Student: The target is the DUF1871 domain-containing protein from Bacillaceae: MNSQEINLECVRLLNEWDPFSIGEGNYDTEIADILQAIHDVDLEDDLAASIQAIFEFSFEEKLPLEDCTAISHKLLSLKRNSSCSF

The starting nanobody, numbered sequentially along its chain, is: QVQLVESGGGLVQPGGSLRLSCAASGFTVSNARMYWVRQAPGKGPEWLSHMGRSGSRIKYTDSVKGRFTISRDNAKNTLYLQMNSLKPDDTAVYYCVARLSPFDDYLYWGQGTQVTVSS

Predicted structure:
């Protein structure tokens, strides 16, 4: 996968995740912040903390850290798999 | 440059109402976390309420709950505080405050607007 394809897969994954059950397409701002965070951090725990902060900033509710860790693992796995496709 | 300009303060009798406005420039209010804070003479700041990007899950400090309402108009890039059933204890300088990013704790403050509740 190239960089644009990875970003599209991350967008798809995050919309399907829908952590507040408000429907797909309601997280555009948060997804944009997460896509930037993926490029800025390499550690799963750092990305999970960033995701938790992003959603709390927008929705005024702290997501469980274990849920943020689970989605971070999936997102970083997408990023790592792109380097295998050289 | 980021600016926050409060208006709508003044002198009002107990039981009266006022609507404060905070005109923002240099950023979009719907992308920020916006706060109302007041400081009465001789007291520390009291954080009244705030509104995040979604505009949901708004909470108020106990002293104003049920009387004050935070809102925003995204087309005008403006935050509001509707204040009803005003009491002498509500006398303070009211500040609009903004946090622009989930990754930065820096706070931008307006100049404040005076509200005086007296008969």
């Amino acid at each position: 996968m190239n960089s644009q394809e990875i970003n599209l897969e991350c967008v798809r994954l995050l919309n399907e995740w829908d952590p507040f059950s408000i429907g797909e397409g309601n997280y555009d701002t948060e997804i944009a912040d997460i896509l930037q965070a993926i490029h800025d951090v390499d550690l799963e725990d750092d990305l999970a903390a960033s995701i938790q902060a992003i959603f709390e900033f927008s929705f005024e509710e702290k997501l469980p850290l274990e849920d943020c860790t689970a989605i971070s693992h999936k997102l970083l796995s997408l990023k790592r798999n792109s380097s295998c496709s050289f | 440059q980021v600016q926050l300009v409060e208006s709508g303060g003044g002198l009002v009798q107990p039981g009266g109402s006022l609507r404060l406005s905070c005109a923002a420039s240099g950023f979009t209010v719907s992308n920020a976390r916006m706060y109302w804070v007041r400081q009465a003479p001789g007291k520390g700041p009291e954080w009244l309420s705030h509104m995040g990007r979604s505009g949901s899950r708004i909470k108020y400090t106990d002293s104003v709950k049920g009387r004050f309402t935070i809102s925003r108009d995204n087309a005008k890039n403006t935050l509001y505080l509707q204040m009803n059933s005003l009491k002498p204890d509500d006398t303070a300088v009211y500040y609009c405050v903004a946090r622009l990013s989930p990754f930065d704790d820096y706070l931008y403050w307006g100049q404040g607007t005076q509200v005086t509740v007296s008969s």

Tutor: All structures and changes in binding here are computed predictions, unconfirmed by measurement.

Student: What do S54R in the binder's CDR2 and R99E in CDR3 do?

Tutor: Predicted affinity is about unchanged, so the starting design remains the template, the design being edited. R54 keeps a backbone hydrogen bond with target S58, and adds a salt bridge to target E30 and a bond to the N26 backbone. E99 lies against target F57, as the arginine does. Contacts lost elsewhere, with target E60 and F20, may offset the gains.

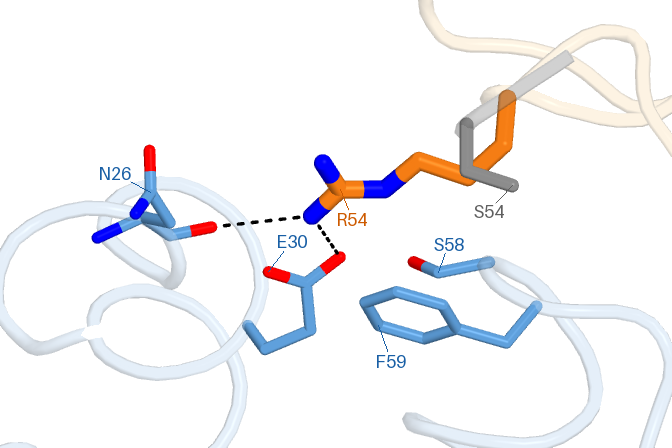
S54R is shown near target N26, E30, S58 and F59, with the old side chain gray, the new orange and the target blue. Each close-up shows one of several predicted models, with close polar atoms joined by dashes; the discussion ignores those that don't recur across predictions.

Student: What about P102A and F103N in CDR3?

Tutor: Predicted affinity decreases. In the template, P102 rests on target I54 and F57, and F103 on target S50 and I54. The mutant cannot be placed reliably, but smaller or more polar side chains probably cover this largely hydrophobic patch less well.

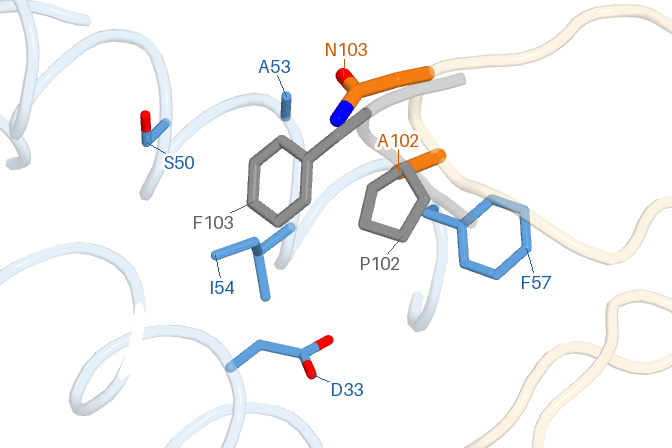
P102A and F103N are shown with target S50, A53, I54 and F57.

Student: And R33L in CDR1 with R57Y in CDR2?

Tutor: This is a far poorer predicted binder. The template's R33 and R57 form salt bridges with target E60 and E61, respectively. The new contacts are uncertain, but neither replacement offers those glutamates a positive charge.

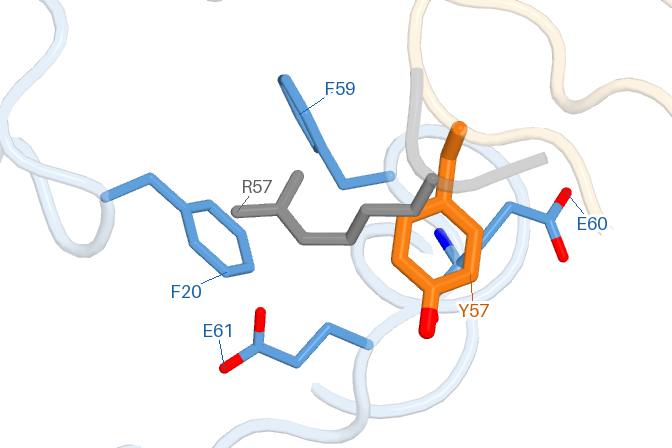
R57Y is laid onto the template's pose beside target F20, F59, E60 and E61.

Student: Suppose R33K keeps the charge, alongside L100I in CDR3?

Tutor: The pair is predicted to impair binding. K33 still pairs with target E60 but lacks arginine's hydrogen bond to the target E56 backbone. Binder residue 100 only grazes target F57 either way, so arginine's reach and hydrogen bonding may be what is missed.

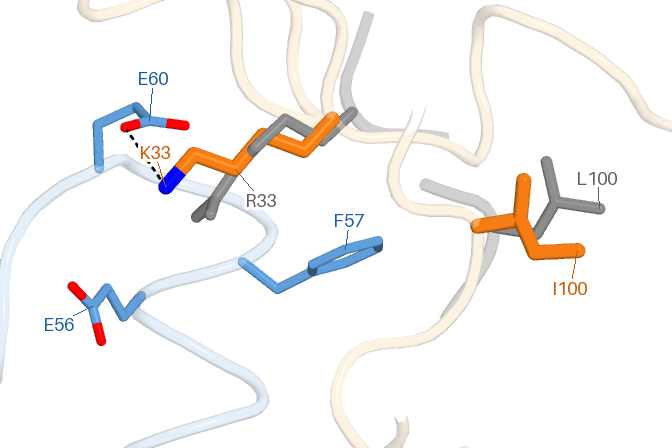
R33K and L100I appear with target E56, F57 and E60.

Student: How do S30R and R33N in CDR1 fare with G52R in CDR2?

Tutor: Predicted affinity increases, and this mutant becomes the template. Where G52 offers target E60 only a backbone hydrogen bond, R52 forms a salt bridge with it, lies against target S58 and bonds to the F57 backbone. N33 gives up the E60 bridge but also bonds to that backbone, while R30 merely brushes target T29.

Binder R53 gains a salt bridge to target E30, though S54 loses a backbone bond with target S58. Position 52 seems to take over the charge pairing from 33, but no edit can be credited alone.

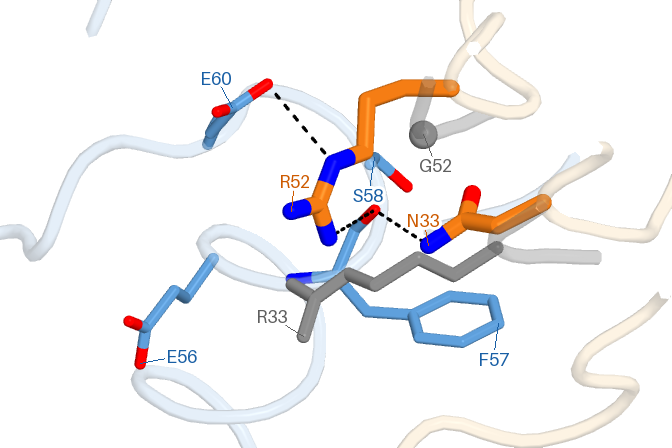
G52R and R33N are shown with target E56, F57, S58 and E60.

Student: What follows from N33H and R52G on this template?

Tutor: The predicted effect is strongly negative. No dependable pose emerges, but both replaced residues bond to the target F57 backbone, and now neither position has an arginine for target E60.

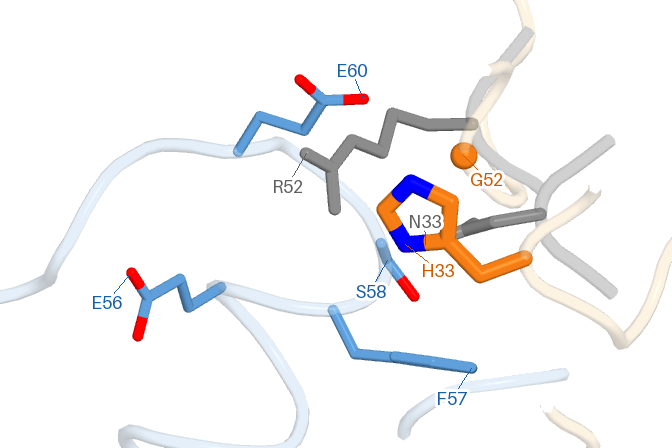
R52G and N33H appear beside target E56, F57, S58 and E60.

Student: What about N31L in CDR1 with R52K?

Tutor: Predicted affinity decreases sharply. The template's N31 only skims target T29 and F57, whereas R52 is closely engaged. Lysine may fail to reproduce arginine's spread of hydrogen bonds, although the mutant's placement is uncertain and leucine could contribute.

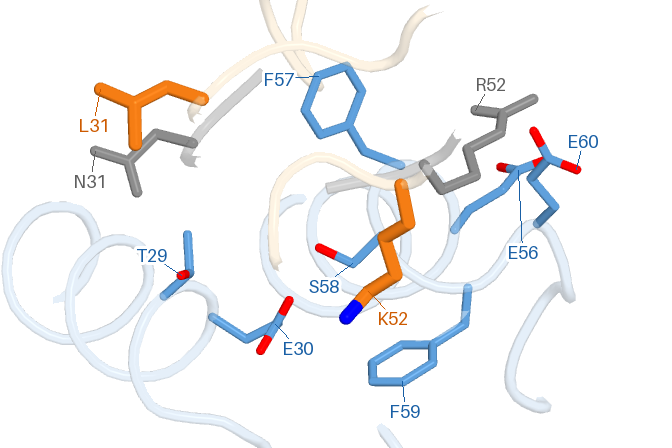
R52K and N31L are shown with target T29, F57, S58 and E60.

Student: And N31S with S56K in CDR2?

Tutor: This is a better predicted binder, and both edits enter the template. S31 keeps the same faint contacts, while position 56 goes from grazing target F59 to resting against it. Lysine's long carbon chain plausibly suits the aromatic ring, though that edit is not isolated.

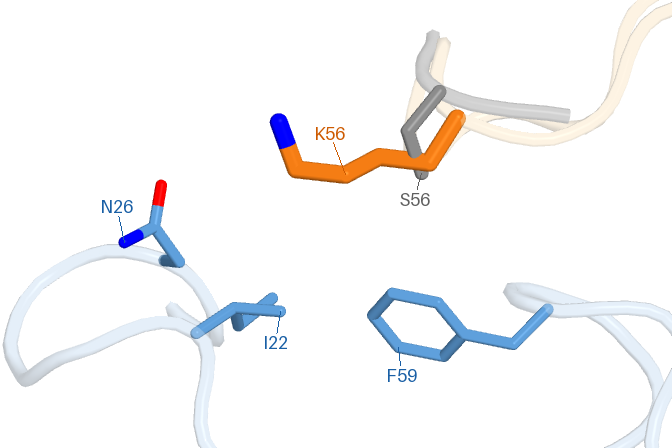
S56K appears with target I22, N26 and F59.

Student: What happens with S31D and F103I?

Tutor: They are predicted to diminish binding greatly, and the new contacts are unresolved. Isoleucine may fit target S50 and I54 less well than the broad phenylalanine ring. Aspartate also puts a negative charge near target T29, on an acidic face.

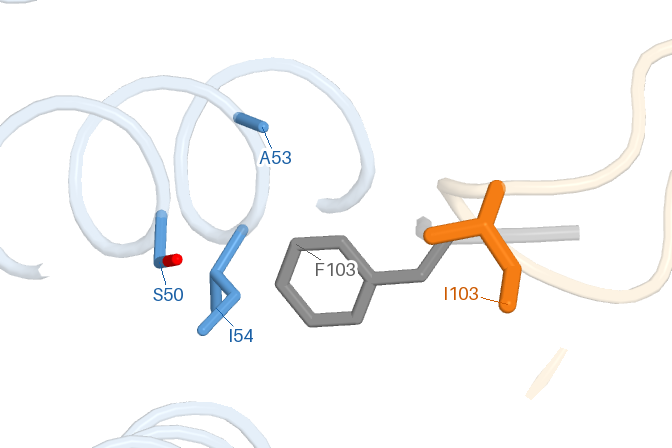
F103I is shown with target S50, A53 and I54.

Student: How about reverting two CDR2 positions with R52G and K56S?

Tutor: Predicted affinity decreases steeply. Neither new residue holds a steady contact, so R52's links to target F57, S58 and E60 disappear, along with K56's packing against target F59. Neighbouring binder residues R53, S54 and R57 lose contacts too.

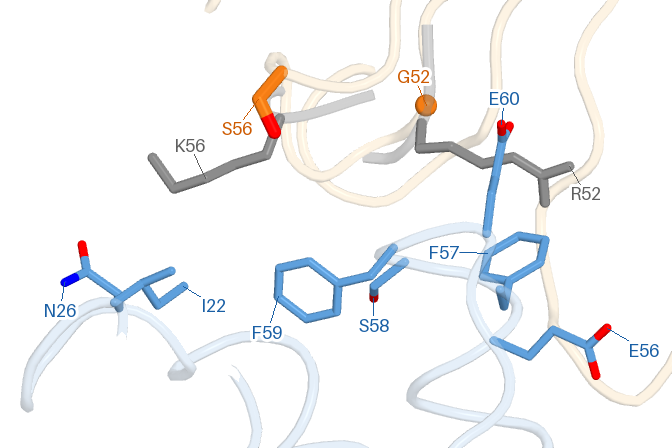
R52G and K56S appear with target F57, S58, F59 and E60.

Student: And R52G with R57Y?

Tutor: The mutant is a much poorer predicted binder. Its pose is unreliable, but it lacks the arginines that bridge from these positions to target E60 and E61. Tyrosine could pack, yet cannot replace the charge.

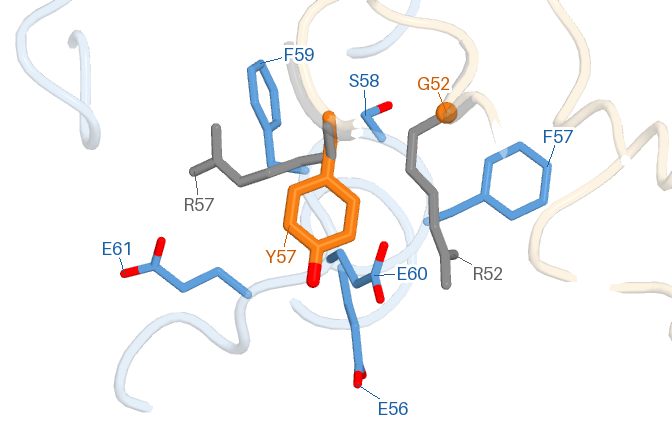
R57Y and R52G are laid onto the template's pose near target F57, F59, E60 and E61.

Student: What do R30K in CDR1 and S101D in CDR3 do?

Tutor: Their predicted effect is negative. Before and after, position 30 just brushes target T29, and 101 target F57. Binder R53 loses a hydrogen bond to T29, while F103 gains contact with target A53. These contacts do not clearly explain the result.

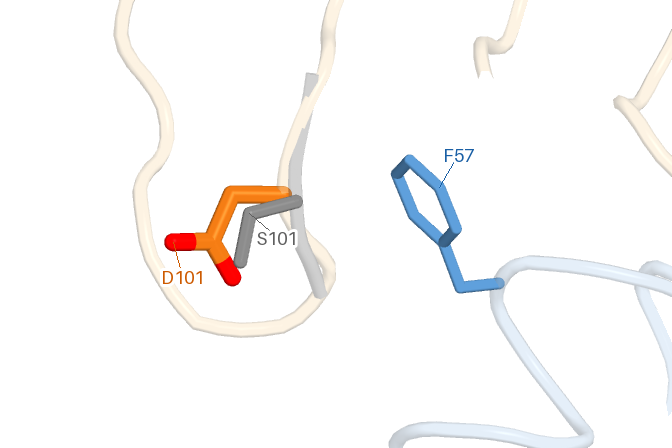
S101D is shown beside target F57.

Student: What if S31N accompanies R52G?

Tutor: That is predicted to impair binding severely. Position 31 keeps its light contacts, but G52 only skims target S58, with no bridge to target E60, and binder K56 comes off target F59. Losing the arginine is the likelier cause.

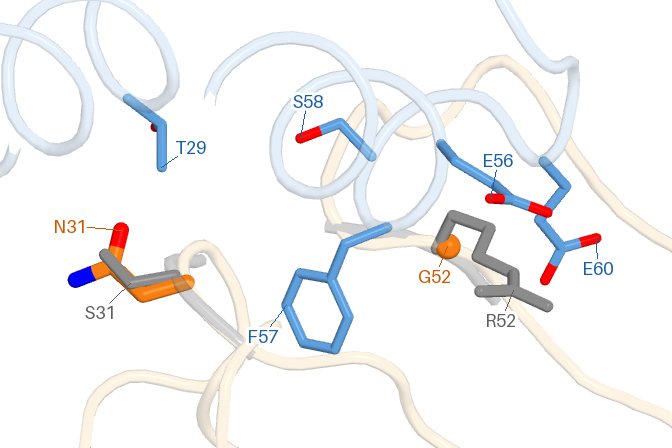
R52G and S31N appear with target T29, F57, S58 and E60.

Student: And N33H, R52G and K56S together?

Tutor: Predicted affinity again decreases greatly. The replaced residues grip the target from F57 to E60, so losing that hold is a reasonable explanation, though there is no trustworthy pose to show it.

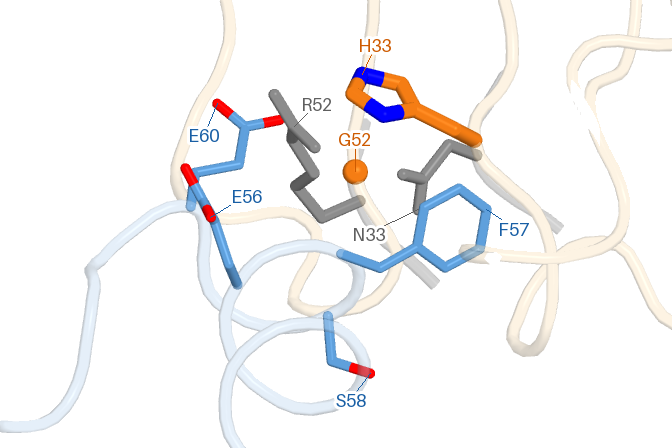
R52G and N33H are shown near target E56, F57, S58 and E60.

Student: What about S31D with K59L in CDR2?

Tutor: The predicted effect is strongly negative, with the mutant's placement unclear. Leucine cannot make the template's salt bridge from K59 to target E60, and aspartate replaces a lightly touching serine. Both make the binder less positive, which probably suits this surface poorly.

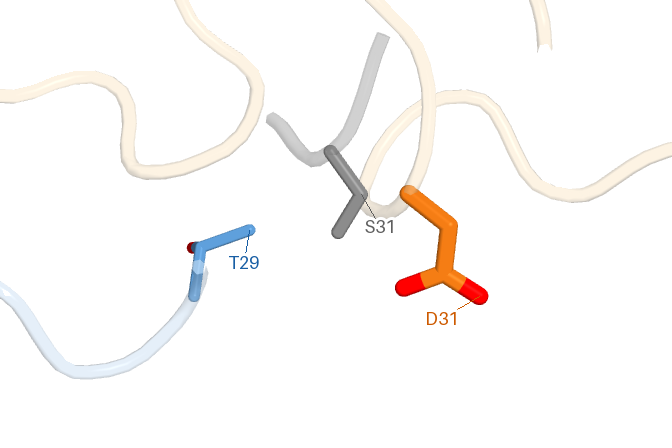
S31D appears beside target T29.

Student: How do R99F and L107E in CDR3 fare?

Tutor: They are predicted to boost binding, and both are kept. F99 lies against target F57, as R99 does, and position 107 has no stable target contact either way. Two aromatic rings may fit together better, but the contacts do not settle which edit helps.

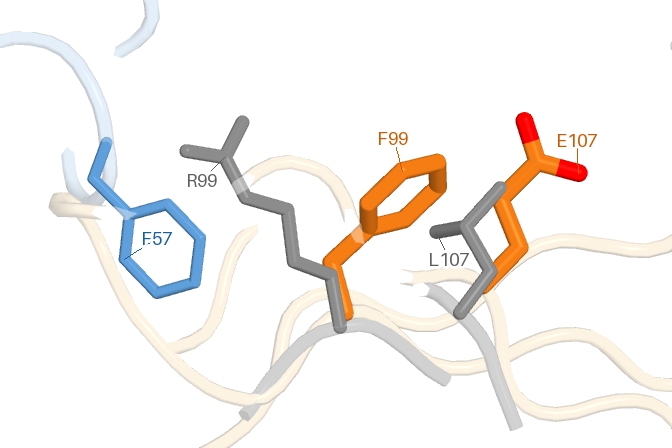
R99F and L107E are shown with target F57.

Student: Which design is best overall?

Tutor: The one carrying S30R, N31S, R33N, G52R, S56K, R99F and L107E, a far better predicted binder than the start: QVQLVESGGGLVQPGGSLRLSCAASGFTVRSANMYWVRQAPGKGPEWLSHMRRSGKRIKYTDSVKGRFTISRDNAKNTLYLQMNSLKPDDTAVYYCVAFLSPFDDYEYWGQGTQVTVSS

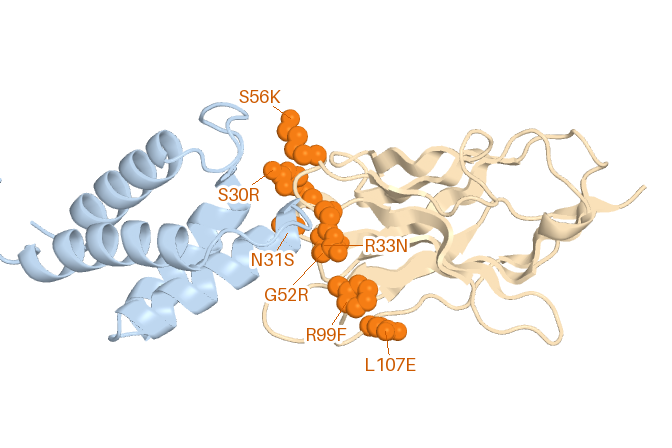
The final complex shows the target in pale blue and the binder in pale orange, with side chains that differ from the start as orange spheres.

Student: So what does this target want from a binder?

Tutor: The predictions favor a positively charged CDR2 facing the target's acidic residues. Binder R52 and K59 pair with target E60, binder R57 with target E61, and binder R53 with target E30 and D33. Polar N33 and H50 on the binder add hydrogen bonds to the target's F57 backbone and E60, respectively.

They also favor covering the target's hydrophobic residues: the rings of binder F99, P102 and F103 over target A53, I54 and F57, and a long side chain such as binder K56 against target F59.

They disfavor leaving both binder positions 33 and 52 without arginine, even with lysine as a substitute. Other changes to avoid are removing the charge at 57 or 59, replacing the rings at 102 and 103, and placing aspartate at 31 or 101. Because the edits come in groups, each of these preferences remains an inference.